A nanobody against a UPF0033 domain, mutation by mutation

The target, a UPF0033 domain-containing protein from Rhodospirillales: MTFVKTKLMIERMEPGKVLEVRLCGAEPLENVPRSIVEMGHRIVSCTAEVPNGAADASHVLVIEKSR

The starting nanobody: QVQLVETGGGLVQAGGSLRLSCAASGNTSSIILMGWYRQAPGKQRELVAAIFSDGFPAYADSVQGRFTISRDNAKNAVYLQMNSLTPEDTAVYFCNADVGDPGRYRVDDEYWGQGTQVTVSS

In silico complex, binder last:
């Protein structure tokens, strides 16, 4: 689910623009970054919002749309 | 912070039509994307249609040409017109909204409605 929405947003962006999305849960944290890279875009960062939180806690994923 | 209320589901014969409505309330100025997802028994929840705040729509391949998503900005509502329904369209339909800051390319949270059953009989 979260990947589908991220894809819809990226498809409308101009190349070089950066999208920031909040992910929560083990499944999105594993699948969304992998799928974005498979589309040919770059993962700039994926950072936990709370440094000592659970592995499936909220993360901020930063994506750059490739040229 | 955003509440979604769905209406319009029900039982319909194959070939028929239904119109689903989703009204949003609360902090609606932060909504970037609204849409409809569906889940049939034993299947994963899938996108049906979505519409950006500027009115740009997107559709799943399986509903392209049969379903139309639209929005009423004054009412903070989204509609799904479903035509030429088949039994394969039977599912619980969920309204969804993504919130964030579209001008800064940022998505913060999502919200779901409780779902409305659509049943298409042959």

Residues are numbered sequentially along each chain, without antibody-specific numbering. Every structure and binding outcome here comes from computation, and none from experiment.

The site has a helical part, including target T2, V4, K5, L8, M9 and R12, and a strand part, including V18 through R22, with M1 and M13 in adjoining loops. The nanobody meets the helical part with CDR1, CDR2, framework residues and some of CDR3. Further along, CDR3 forms backbone hydrogen bonds with the strand. Each variant is built on, and compared with, the working design, meaning the best so far.

D108R, in CDR3, performs about as well as the starting design in silico. Binder D108 makes a salt bridge and a backbone hydrogen bond with target R22. Arginine keeps only the hydrogen bond, while binder R106 gains a salt bridge with target E20. Even a charge reversal is tolerated here, but the working design stays unchanged.

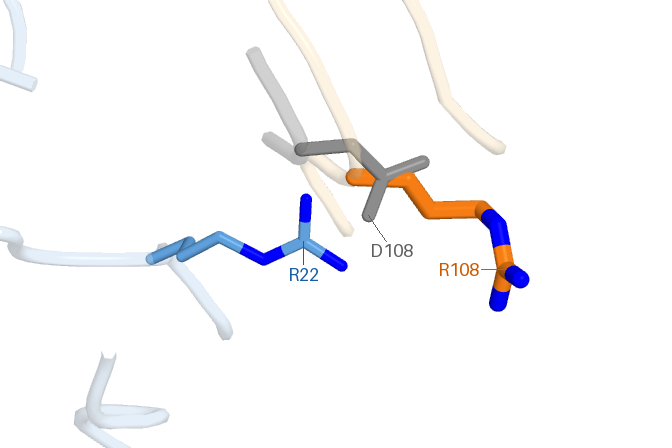
D108R beside target R22, with the old side chain in gray, the new one in orange and target residues in blue. These views use one predicted model apiece and draw its polar contacts as dashes; the text follows the consensus of the predictions, so the two can differ.

L33S, in CDR1, underperforms in silico and is dropped. The leucine rests against target M9, whereas the serine variant cannot be placed on the target with confidence. A small polar side chain probably offers too little surface to the hydrophobic methionine.

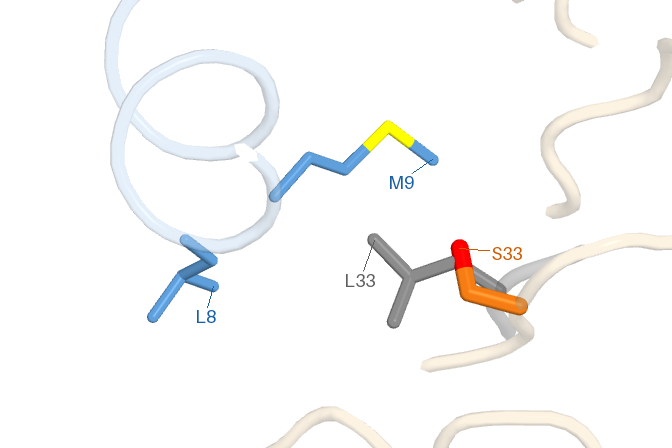
L33S with target L8 and M9.

With D54S, in CDR2, the nanobody underperforms in silico. The aspartate forms a salt bridge with target R12, and without it no reliable binding arrangement emerges. Serine is shorter and uncharged, so the charge pairing plausibly matters. D54 stays.

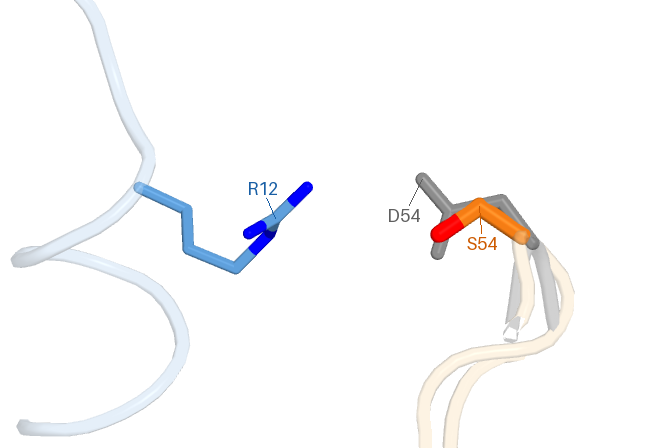
D54S with target R12.

L33I/D108F, spanning CDR1 and CDR3, roughly matches the working design in silico. Isoleucine takes over leucine's contact with target M9. Phenylalanine gives up the salt bridge to target R22 but lies against it and keeps the backbone hydrogen bond. Elsewhere, binder R106 pairs with target E20 and binder V107 reaches target M1, while binder Y37, D98 and E110 lose touch with target M1, M9 and K5, respectively. The exchanges seem to balance, and neither mutation is kept.

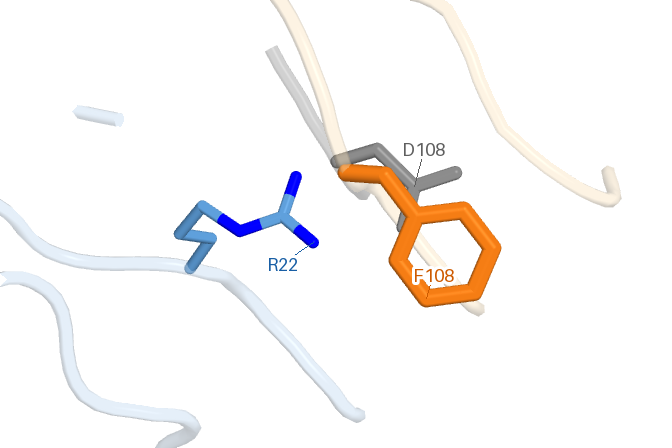
D108F with target R22.

N96S, in CDR3, outperforms the working design in silico and is carried forward. Both asparagine and serine hydrogen-bond to target K5. What changes is the surrounding packing: binder L33 now touches K5, and framework W112 touches target M1. The smaller side chain may let the surfaces settle closer while still satisfying the lysine.

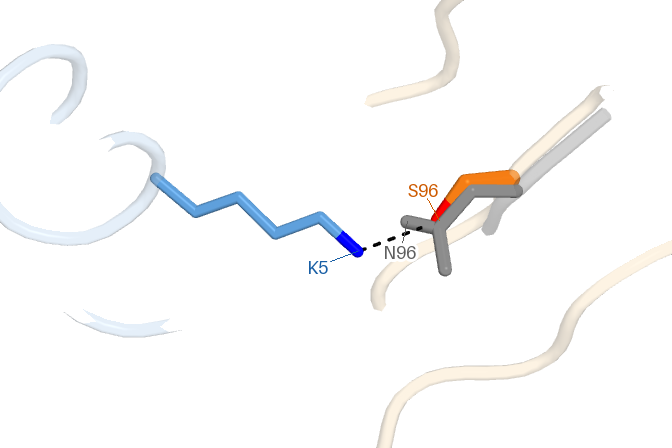
N96S with target K5.

D54W/Y105D, in CDR2 and CDR3, underperforms by a wide margin in silico and is discarded. It removes the acidic partner of target R12, along with a tyrosine that lies across target M13, K17 and L19 and shares a backbone hydrogen bond with E20. The modelled complex becomes too uncertain to interpret. Losing D54 has already proved costly in silico, but the contributions of these mutations cannot be separated.

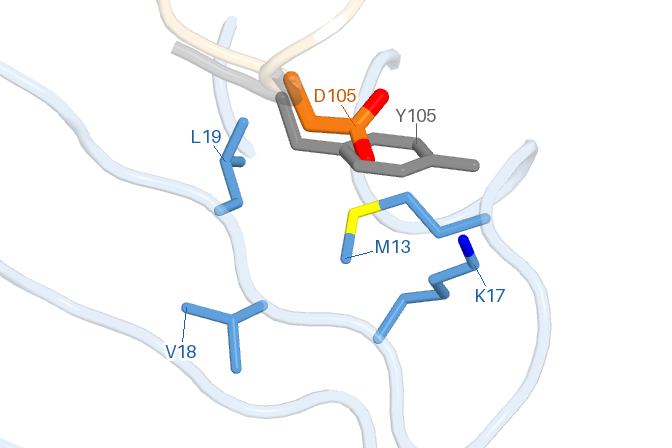
Y105D with target M13, K17, V18 and L19.

D98Y, in CDR3, underperforms in silico, so the aspartate remains. Binder D98 touches target K5 and M9 and forms a salt bridge with K5. Tyrosine keeps the packing and hydrogen-bonds to target T6 and the backbone of T2, but has no charge to offer. Binder L33 and V107 both lose M9, although L33 gains target L8 and binder E110 gains a hydrogen bond to T2. The new contacts apparently cannot repay the lost charge pairing and disturbed packing.

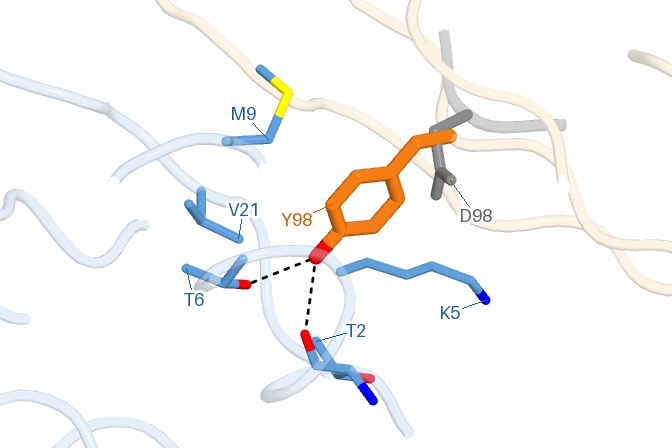
D98Y with target T2, K5, T6, M9 and V21.

Next, S96I in CDR3 underperforms severely in silico and is rejected. Isoleucine cannot reproduce serine's hydrogen bond to target K5, and the prediction finds no dependable placement for the nanobody. Read alongside asparagine and serine, this suggests that the position suits a small polar group, and that a branched hydrocarbon crowds the lysine.

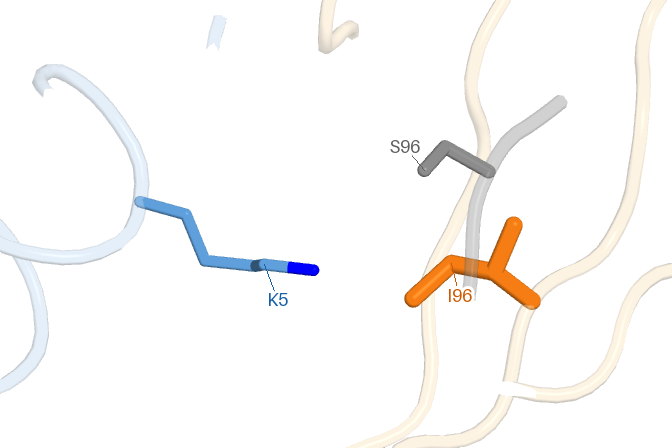
S96I with target K5.

L33M, in CDR1, comes out about level in silico. Methionine preserves leucine's contacts with target K5 and M9 and extends to L8, with no clear benefit, so leucine stays. Across the residues tried, hydrophobic bulk seems to matter more here than exact shape.

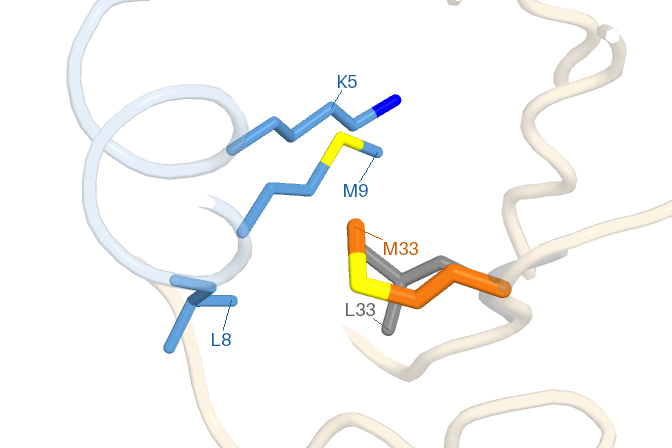
L33M with target K5, L8 and M9.

The CDR3 variant D109Y underperforms in silico and is set aside. In the working design, binder D109 forms a salt bridge with target R22, while tyrosine makes no consistent contact with the target. The cost could come from the missing charge, from fitting a large ring into the loop, or from both.

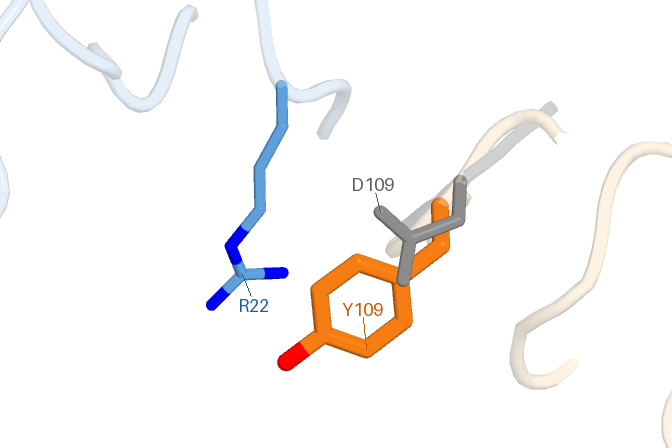
D109Y with target R22.

Y105L, also in CDR3, makes little difference in silico and is not adopted. Leucine keeps the contacts with target M13 and L19, trades K17 for V18, and preserves the backbone hydrogen bond with E20. Binder R106 again pairs with E20. The aromatic ring appears dispensable.

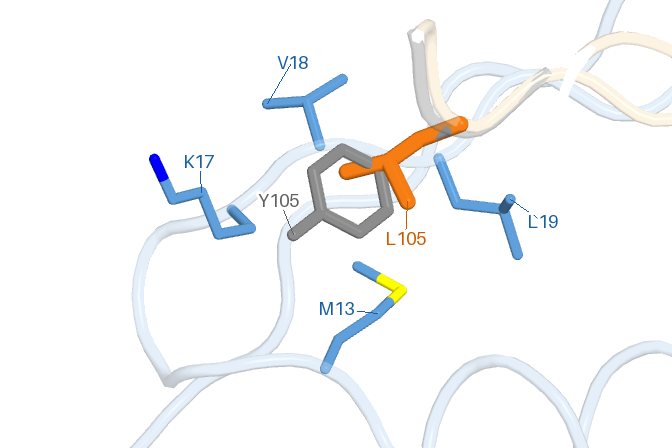
Y105L with target M13, K17, V18 and L19.

With E110W, in CDR3, the design underperforms heavily in silico, and the glutamate is retained. Tryptophan exchanges a salt bridge with target K5 for packing against T2, K5, V21 and R22, and binder L33 loses its contact with K5. The same bridge disappeared in L33I/D108F without a net penalty, so the ring's bulk may matter as well as the lost charge. Touching more of the target does not guarantee a better fit.

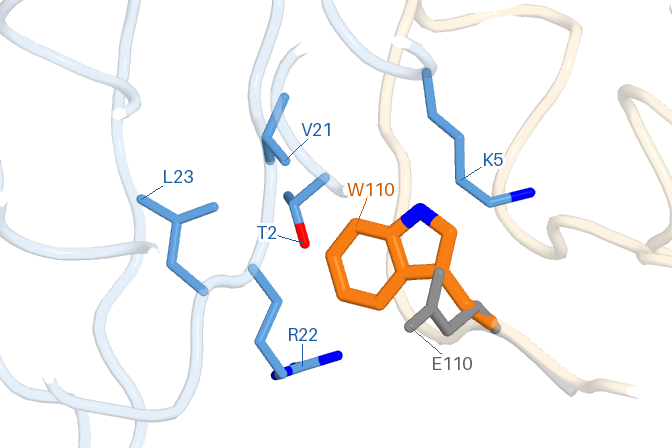
E110W with target T2, K5, V21, R22 and L23.

Y105N, in CDR3, outperforms the working design in silico and joins N96S. Asparagine lets go of target M13 and K17, keeps L19 and the backbone bond with E20, and adds a hydrogen bond to the backbone of V18. Binder R106 gains salt bridges with target E20 and E49 and touches V60, while binder D108 loses its backbone bond to target R22. Because the R106 bridge to E20 also appears in neutral variants, the likelier explanation is the new bond to V18, which leucine's side chain cannot make, perhaps helped by R106's wider reach.

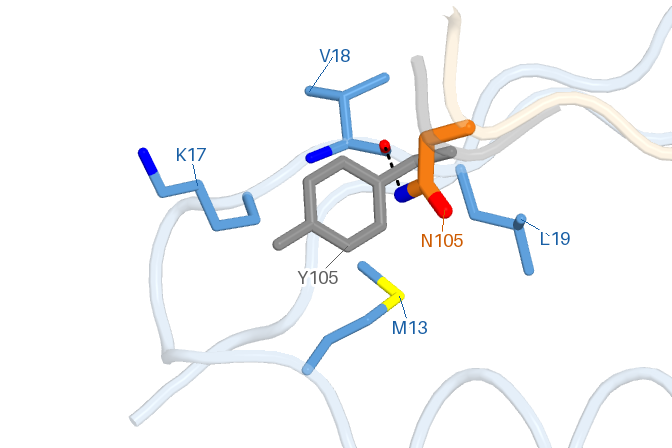
Y105N with target M13, K17, V18 and L19.

A58V/D108E, in CDR2 and CDR3, neither outperforms nor underperforms in silico. Valine turns alanine's glancing contact with target L8 into proper packing. Glutamate, however, only grazes target R22, where aspartate had packing and a salt bridge. Binder V107 also picks up target V21. These changes may offset each other or simply matter little, and the pair is not kept.

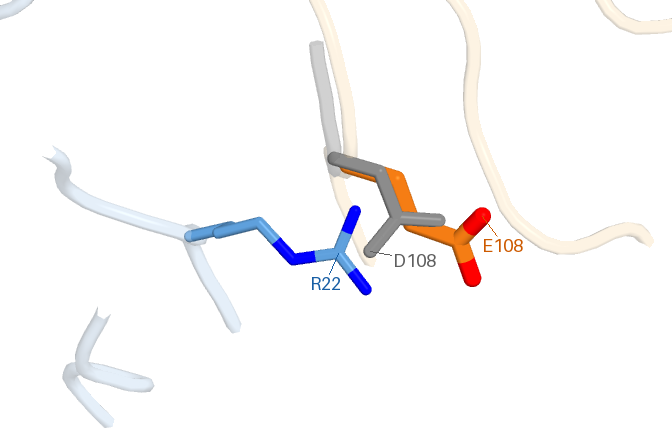
D108E with target R22.

V107M/D109A, both in CDR3, outperforms in silico and becomes the working design. Valine touches target M9; the longer, flexible methionine reaches K5, M9, L19 and V21, spanning helix and strand while keeping the backbone bonds with E20 and R22. Alanine gives up the salt bridge to R22 and has no lasting target contact, and binder L33 loses M9. Fuller hydrophobic packing is a plausible explanation, but neither mutation is tested alone. The result does show that a design can improve without an acid at 109, so charge loss may not be the whole story for D109Y.

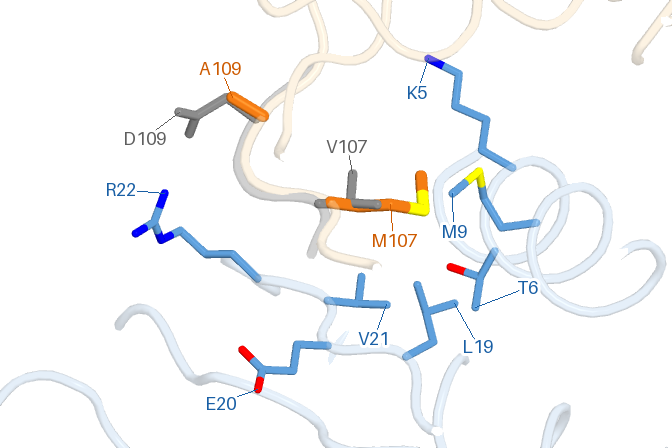
V107M/D109A with target K5, T6, M9, L19, E20, V21 and R22.

F56S, in CDR2, leaves performance in silico essentially unchanged. Phenylalanine lies against target R12, which serine hardly reaches, and binder I32 loses its contact with target M9. The ring seems to matter less to R12 than the charge of binder D54 does. The working design keeps F56.

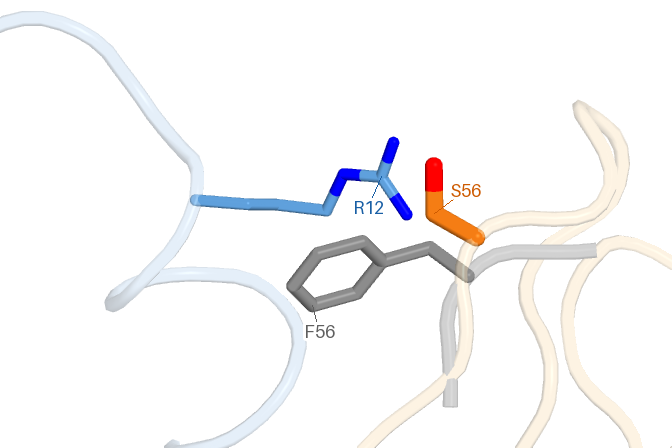
F56S with target R12.

D108E on its own, in CDR3, performs on a par with the working design in silico and is not adopted. Glutamate retains the salt bridge to target R22 but loses aspartate's packing against it, consistent with a permissive position.

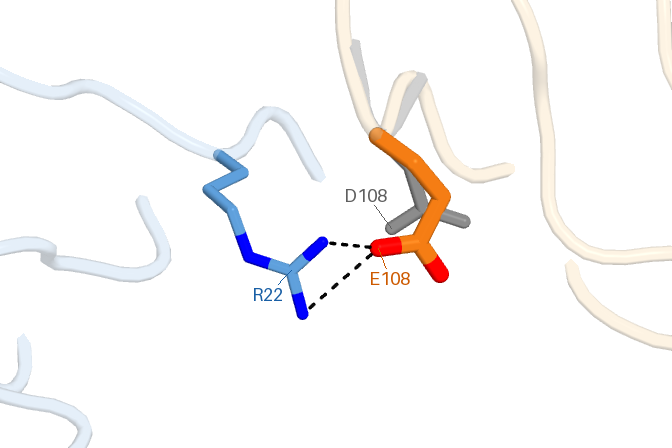
D108E with target R22.

A58V/D108E, now on the design carrying M107 and A109, again finishes about even in silico. Valine in CDR2 improves the contact with target L8, and this time glutamate makes both a salt bridge and a backbone hydrogen bond with target R22. With D108E neutral by itself, A58V appears to add little, and neither is carried forward.

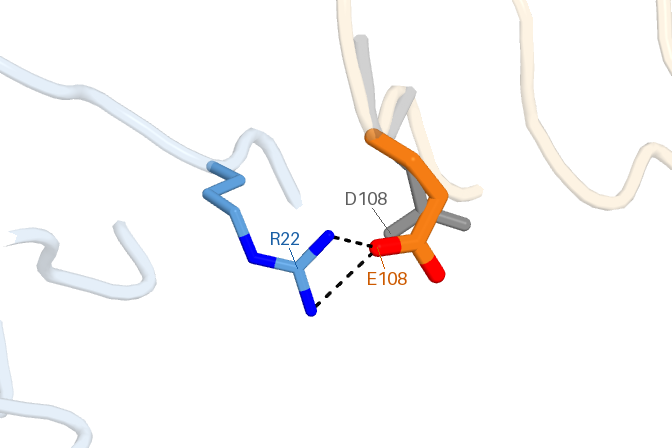
D108E with target R22.

The best design overall is N96S/Y105N/V107M/D109A, with all its mutations in CDR3. It far outperforms the starting nanobody in silico, although its interface is predicted with only moderate confidence.

Its sequence: QVQLVETGGGLVQAGGSLRLSCAASGNTSSIILMGWYRQAPGKQRELVAAIFSDGFPAYADSVQGRFTISRDNAKNAVYLQMNSLTPEDTAVYFCSADVGDPGRNRMDAEYWGQGTQVTVSS

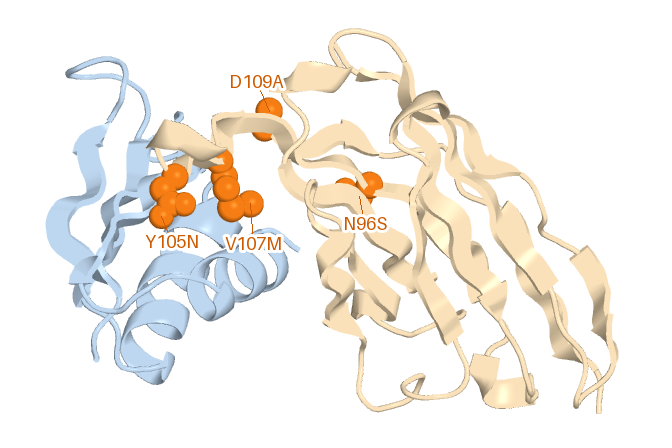
The whole final complex, with the target in pale blue, the binder in pale orange and the side chains that differ from the start as orange spheres.

The predictions favor a binder that gives the target's helical lysine and arginine suitable partners. Target K5 is best served by a small hydrogen-bonding residue at binder position 96, with acids at 98 and 110, and target R12 by an acid at 54. Around these, the favored surface is hydrophobic: leucine or a similar residue at 33, supported by I32, Y37, L47, F52 and W112, whose contacts with target M1, V4, K5, L8 and M9 are modelled but not tested by mutation.

Along the target strand, the predictions favor keeping CDR3's backbone hydrogen bonds with E20 and R22, with asparagine at binder 105 to reach the backbone of target V18. Methionine at 107 fits between helix and strand, with its benefit seen only alongside alanine at 109. Position 108 accepts varied chemistry, and the substitutions tried at 56 and 58 change little. The things to avoid are serine at 33, loss of the acid at 54, a branched hydrophobic residue at 96, and large aromatic rings at 98, 109 or 110, even where such a ring adds contacts.